# Nanobody substitutions against the FAD assembly factor SdhE

Target, SdhE from Alphaproteobacteria: MAGHMNRELLLKEVKYRASYRGTLELDNVCRSLLPHLESLDDAELAAIAELLQQGENHLMSWLVEGGDVPEEWQLQVGLVRHFFKNRDKAVA

Starting nanobody, numbered sequentially like the target: QVQLQESGGGLVQAGGSLRLSCAASGSTFRYGIMGWYRQAPGKQRELVAAIDVAGTANYANSVKGRFTISRDNAANTVYLQMNSLKPEDTAVYYCNVRRYVGARGTYNYWGQGTQVTVSS

Predicted structure:
């Protein structure tokens, strides 16, 4: 427990990193996370937080440009892609 | 808890087709990556194909253009359509789900495997 942020801090970090990206395209993709954050468990939130700390060039390649995704990031990238694909649906 | 049930294996002539299915029970897909691995006698288990929750697939080079992975998220089921089968595709095929379990990492759930045998 002590080795992980509490959920409130984790949510705050993800909201910040998803909201402030360096390009319009990446900003749009990452902001698609925002309506769904409360539905994620702590493991999923922590995984997203780790992804969003990766370099801007990597995130552009993986999330916007369709580049190959390293195995260790495939789960998080898939989740972000999922929310972006469904961004016009009500949060369940 | 994830339980995986594979079906669709069997004996087929070279050039033929088979379709593998794997259903997982419960809430176990939960944004996981689903995939198929295979293991031939005396060889290491290798990735055949994987598909993420958004539907993005990747394939081993040896099967590109011949195999197609798909998933039905509502049915918690993954499929592998195998066309133009070759004797070298002979192996036990294992269904896999990879997902986060706890804050520290990923876990792989495996089926028991289904035999695919391609005769010349």
């Amino acid at each position: 427990m002590a080795g992980h942020m509490n959920r409130e801090l984790l949510l705050k970090e993800v909201k910040y990193r998803a909201s402030y990206r360096g390009t319009l395209e990446l900003d749009n993709v990452c902001r698609s996370l925002l309506p769904h954050l409360e539905s994620l468990d702590d493991a999923e939130l922590a995984a997203i937080a780790e992804l969003l700390q990766q370099g801007e060039n990597h995130l552009m390649s993986w999330l916007v440009e369709g580049g190959d995704v390293p195995e260790e990031w495939q789960l998080q990238v898939g989740l972000v892609r999922h929310f972006f694909k469904n961004r016009d649906k009500a949060v369940a | 808890q994830v339980q995986l049930q594979e079906s669709g294996g069997g004996l087929v002539q070279a050039g033929g087709s088979l379709r593998l299915s794997c259903a997982a029970s419960g809430s176990t897909f939960r944004y996981g990556i689903m995939g198929w691995y295979r293991q031939a006698p005396g060889k290491q288990r290798e990735l055949v194909a994987a598909i993420d929750v958004a539907g993005t697939a990747n394939y081993a080079n040896s099967v590109k253009g011949r195999f197609t992975i798909s998933r039905d998220n509502a049915a918690n089921t993954v499929y592998l359509q195998m066309n133009s089968l070759k004797p070298e595709d002979t192996a036990v095929y294992y269904c896999n789900v990879r997902r986060y379990v706890g804050a520290r990492g990923t876990y792989n759930y495996w089926g028991q495997g289904t035999q695919v045998t391609v005769s010349s």

All structures and outcomes here are computed predictions, with no experiment behind them.

## Proline in place of Ala103

Predicted affinity falls with proline in place of Ala103 in the binder's CDR3. Alanine has no steady contact, while proline rests against target Ala46, so the contacts do not explain the loss. The starting design remains the incumbent, the best so far.

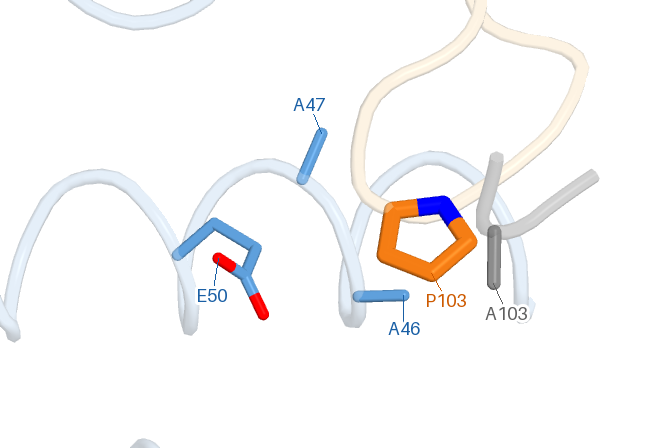
Proline in place of Ala103 near target Ala46, Ala47 and Glu50, with the old side chain gray, the new one orange and target residues blue. The close-ups each come from a single predicted structure, whose polar contacts are dashed; the text counts only contacts that most of the models share.

## Glutamate in place of Ala54

Glutamate in place of Ala54 in CDR2 is strongly disfavored by the calculation. Alanine sits against target Arg81 and His82, and its backbone hydrogen-bonds to Lys85. The variant cannot be placed reliably, suggesting too little room for glutamate despite the nearby positive charges.

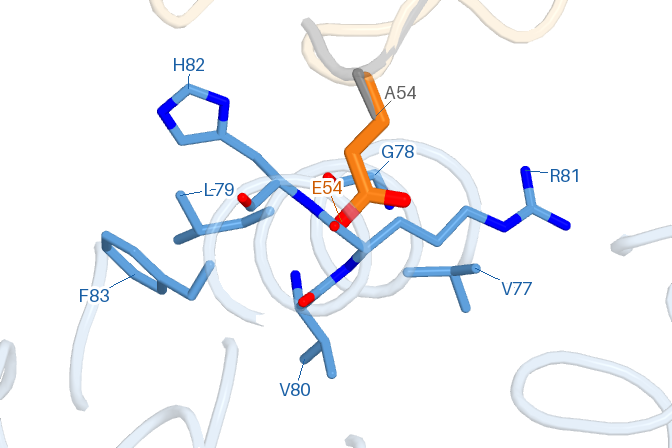
Glutamate in place of Ala54 beside target Arg81 and His82.

## Glutamine, tyrosine and tryptophan in place of Arg30, Arg98 and Arg99

With glutamine in place of Arg30, tyrosine in place of Arg98 and tryptophan in place of Arg99, the variant is expected to be a much weaker binder. In the incumbent, Arg30 of CDR1 forms a salt bridge with target Glu44, and Arg98 of CDR3 forms one with Glu71. Neutral replacements cannot do this, which may explain why no dependable complex emerges, though the individual effects are inseparable.

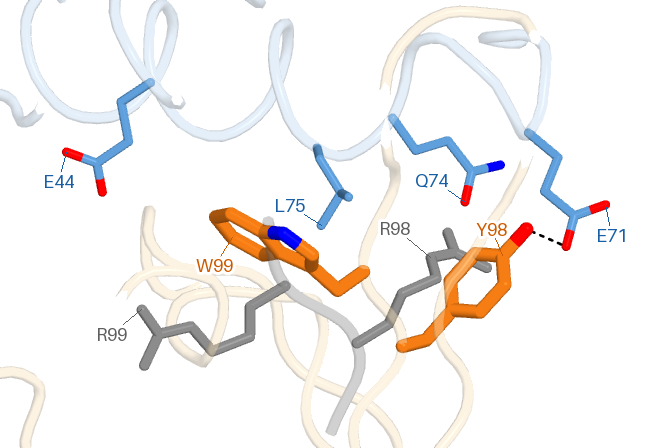
Tyrosine and tryptophan in place of Arg98 and Arg99, with target Glu44, Glu71, Gln74 and Leu75.

## Asparagine in place of Tyr31

Asparagine in place of Tyr31 in CDR1 lowers predicted affinity. Tyrosine lies across target Leu40, Glu44, Leu79, His82 and Phe83. Asparagine keeps Leu79 and hydrogen-bonds to Glu44, which in this setting apparently fails to repay the lost packing.

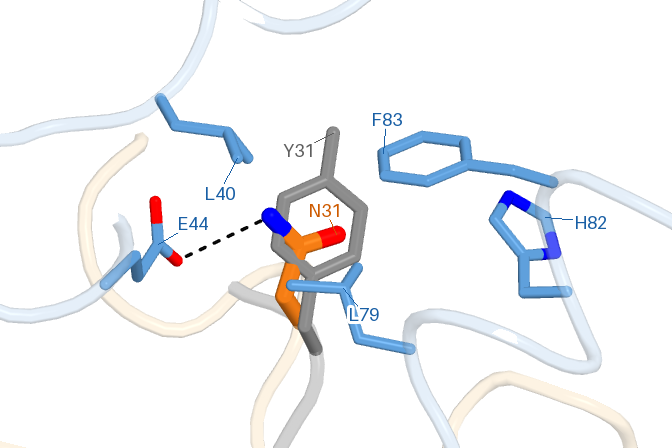
Asparagine in place of Tyr31 among target Leu40, Glu44, Leu79, His82 and Phe83.

## Histidine in place of Asp52

Predicted affinity drops sharply with histidine in place of Asp52 in CDR2. Aspartate lies against target Gly78 and pairs with Arg81. Histidine is bulkier and lacks the negative charge, and either difference could explain the variant's uncertain placement.

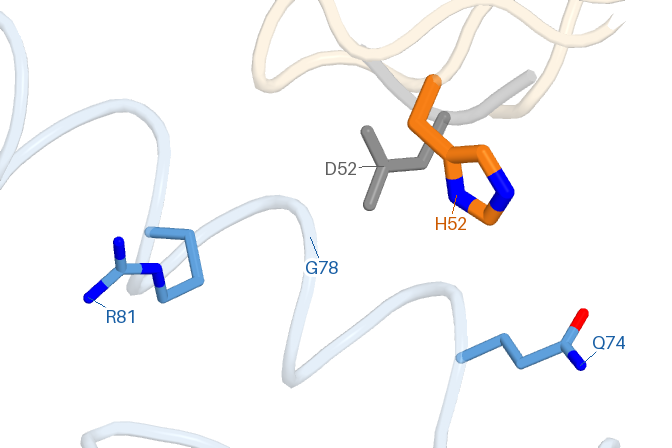
Histidine in place of Asp52 near target Gly78 and Arg81.

## Glycine, leucine and histidine in place of Tyr31, Ile33 and Asn58

The calculation heavily disfavors combining glycine in place of Tyr31, leucine in place of Ile33 and histidine in place of Asn58. No credible binding arrangement appears. Glycine removes the tyrosine ring, and leucine reshapes a side chain that meets target Gln74 and Leu75. Binder Asn58 has no steady contact, so the CDR1 changes are likelier causes, though none is isolated.

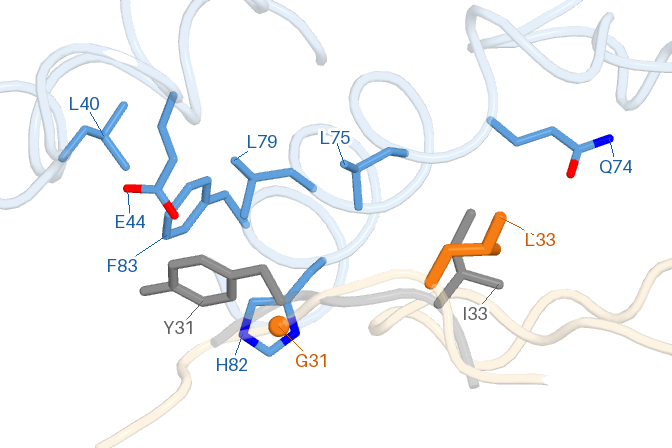
Glycine and leucine in place of Tyr31 and Ile33, with target Leu40, Gln74, Leu75, Leu79 and Phe83.

## Phenylalanine in place of Tyr31

Phenylalanine in place of Tyr31 is expected to give a weaker binder. Without its hydroxyl, the ring retains most of its neighbors but loses target His82. Binder Arg104 gains a salt bridge with target Glu50, apparently without compensating.

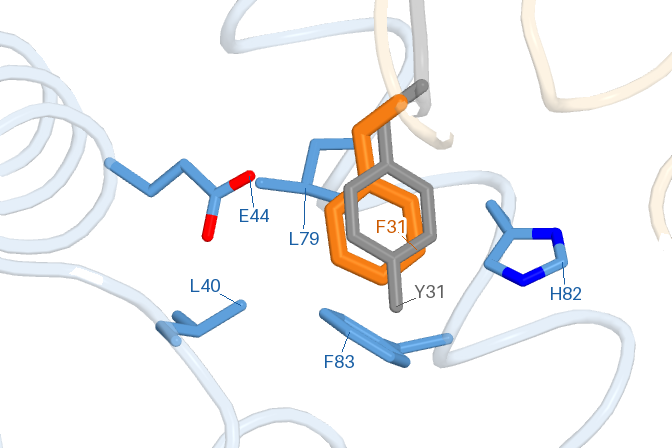
Phenylalanine in place of Tyr31 among target Leu40, Glu44, Leu79, His82 and Phe83.

## Tyrosines in place of Thr56 and Arg99, lysine in place of Arg104

Tyrosine in place of Thr56, tyrosine in place of Arg99 and lysine in place of Arg104 together reduce predicted affinity. Tyr56 leans on target Arg81, which threonine only grazes, while the other replacements add no contact. Binder Thr106 loses its packing against target Leu75, possibly reflecting a shift in CDR3.

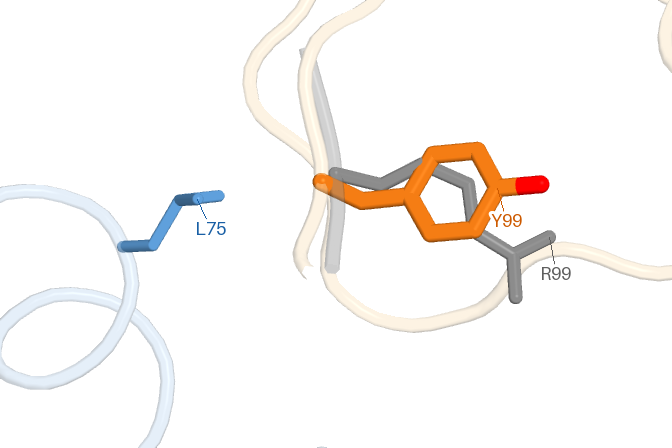
Tyrosine in place of Arg99 near target Leu75.

## Asparagine in place of Thr56

On its own, asparagine in place of Thr56 in CDR2 is disfavored by the calculation. Both side chains only brush target Arg81, leaving the decline unexplained.

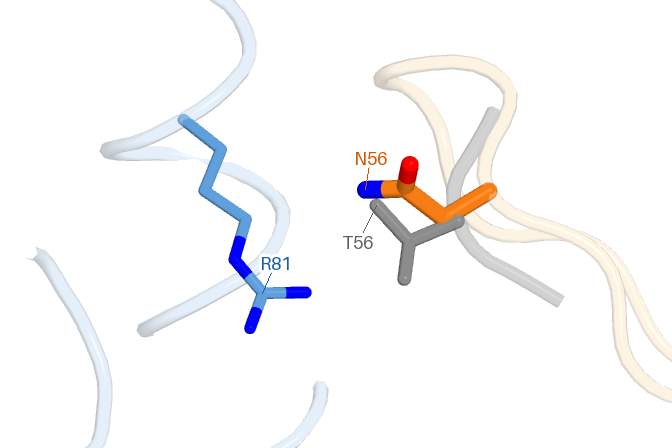
Asparagine in place of Thr56 near target Arg81.

## Serine in place of Val53

A much weaker binder is expected from serine in place of Val53 in CDR2. Valine presses against target His82, and the variant has no trustworthy modelled position. Small, polar serine probably offers too little nonpolar surface for this helix face.

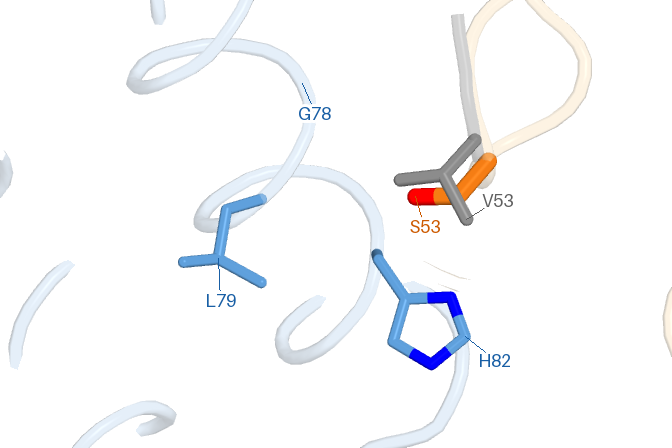
Serine in place of Val53 near target Gly78, Leu79 and His82.

## Lysine in place of Arg99

Predicted affinity falls with lysine in place of Arg99 in CDR3. The charge is preserved and both residues merely skim target Leu75, so the contacts offer no clear reason.

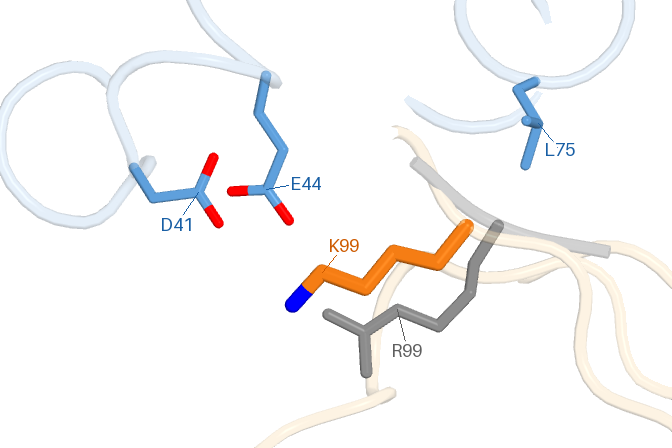
Lysine in place of Arg99, with target Asp41, Glu44 and Leu75.

## Tryptophan, glutamine and arginine in place of Ile33, Arg99 and Gly102

A variant with tryptophan in place of Ile33, glutamine in place of Arg99 and arginine in place of Gly102 is strongly disfavored by the calculation. Its placement is unresolved. Tryptophan might crowd target Gln74 and Leu75, and arginine adds bulk where glycine just reaches target Ala43, but no single cause can be assigned.

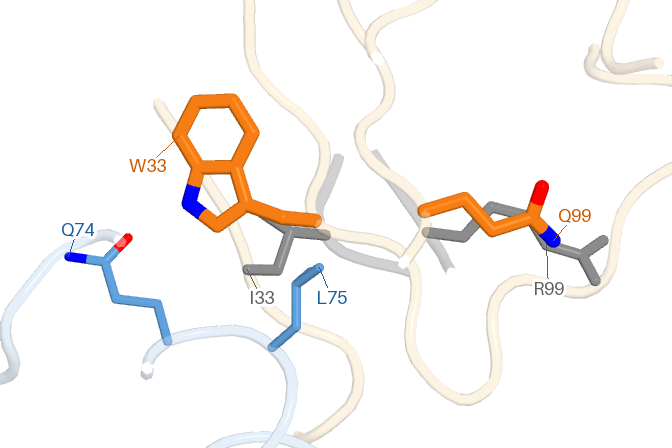
Tryptophan and glutamine in place of Ile33 and Arg99, near target Gln74 and Leu75.

## Lysine in place of Gly32

Lysine in place of Gly32 in CDR1 makes predicted affinity fall steeply. Glycine has only a glancing contact with target Leu75, yet the variant finds no convincing fit. The loop may need glycine's small size or backbone freedom.

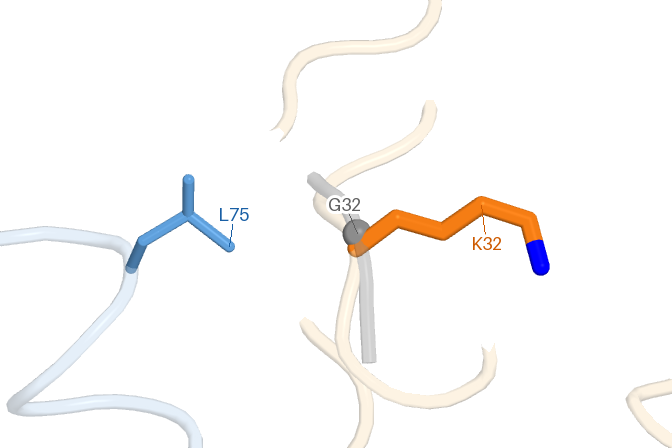
Lysine in place of Gly32 near target Leu75.

## Leucine in place of Ile33

With leucine in place of Ile33 alone, the nanobody is expected to be a weaker binder. Isoleucine fits against target Gln74 and Leu75, whereas leucine keeps only a faint touch on Leu75. The two are the same size, so the position of the branch probably matters.

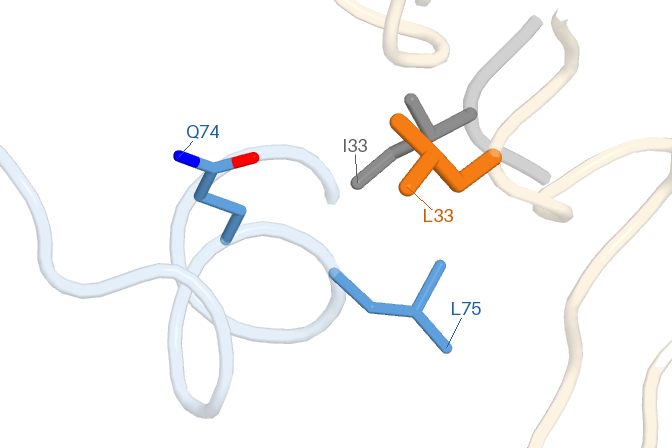
Leucine in place of Ile33 beside target Gln74 and Leu75.

## Asparagine, leucine and proline in place of Tyr31, Tyr100 and Ala103

Predicted affinity rises sharply with asparagine in place of Tyr31, leucine in place of Tyr100 and proline in place of Ala103. This variant becomes the incumbent, and all three substitutions carry forward.

Leu100 keeps tyrosine's contacts with target Ala47, Leu75 and Gln76 and adds Glu44. Asn31 again hydrogen-bonds to target Glu44 and meets Leu79, while Pro103 now reaches Glu50 as well as Ala46. Elsewhere, binder Arg98 settles against target Leu75, and Arg104 forms a salt bridge with Glu50.

Compact leucine may let CDR3 sit more snugly against the target's helices. Asn31 and Pro103 are each disfavored alone, but Leu100 is never tested alone, so the gain could come from leucine or from the substitutions cooperating.

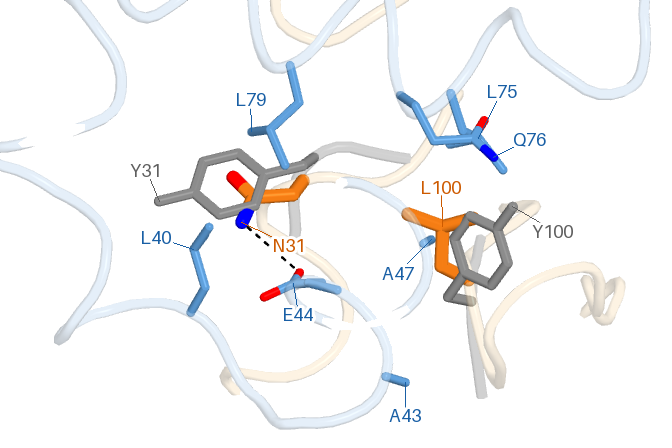
Leucine and asparagine in place of Tyr100 and Tyr31, with target Glu44, Ala47, Leu75, Gln76 and Leu79.

## Alanine in place of Asn31

Alanine in place of Asn31 is favored by the calculation and carries forward as the new incumbent. It gives up asparagine's contacts with target Glu44 and Leu79, but binder Arg30 now packs against both and regains its salt bridge with Glu44. In this background, a small side chain seems to make room for a more useful neighbor.

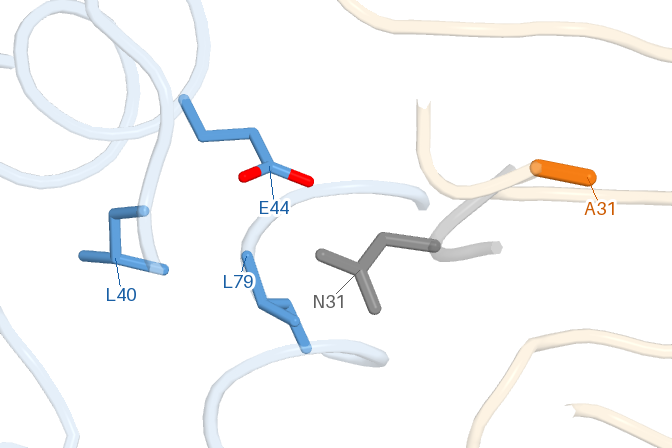
Alanine in place of Asn31 near target Leu40, Glu44 and Leu79.

## Aspartate in place of Arg98

Predicted affinity falls a long way with aspartate in place of Arg98 in CDR3. Aspartate still meets target Leu75, but the salt bridge with Glu71 disappears, and like charges probably repel. Added contacts from binder Arg30 to the target's Ser39 backbone and from Val53 to target Gly78 do not offset this. The incumbent stands.

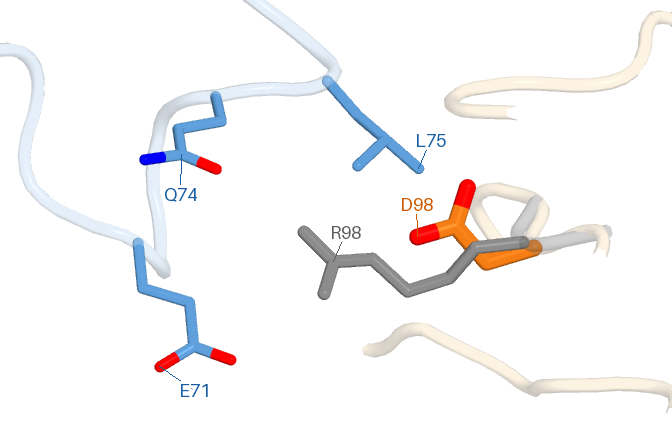
Aspartate in place of Arg98, with target Glu71, Gln74 and Leu75.

## What SdhE wants from a binder

The best design carries Ala31, Leu100 and Pro103. It has a confidently modelled interface and is expected to be a much stronger binder than the starting nanobody.

Final sequence: QVQLQESGGGLVQAGGSLRLSCAASGSTFRAGIMGWYRQAPGKQRELVAAIDVAGTANYANSVKGRFTISRDNAANTVYLQMNSLKPEDTAVYYCNVRRLVGPRGTYNYWGQGTQVTVSS

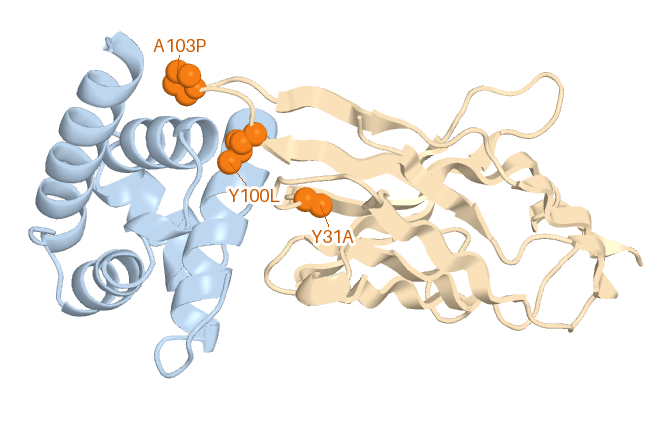
The final complex, with the target pale blue, the binder pale orange and side chains that differ from the start as orange spheres.

The predictions favor compact, nonpolar side chains against the target's helices. Binder Ile33 and Leu100 cover target Leu75, Val53 meets Leu79 and His82, Ala54 fits against Arg81 and His82, and Pro103 rests on Ala46.

Around this core, they favor arginines facing acidic residues. Binder Arg30 pairs with target Glu44, Arg98 with Glu71, Arg99 with Asp41, and Arg104 with Glu50 and Glu72. Position 31 depends on context: tyrosine does best in the starting design, while alanine beats asparagine once Leu100 and Pro103 are present.

The calculations argue against a negative charge at binder position 98, long charged side chains at 32 or 54, serine at 53 and histidine at 52. Even conservative changes at Ile33, Thr56 and Arg99 lower predicted affinity in the starting design.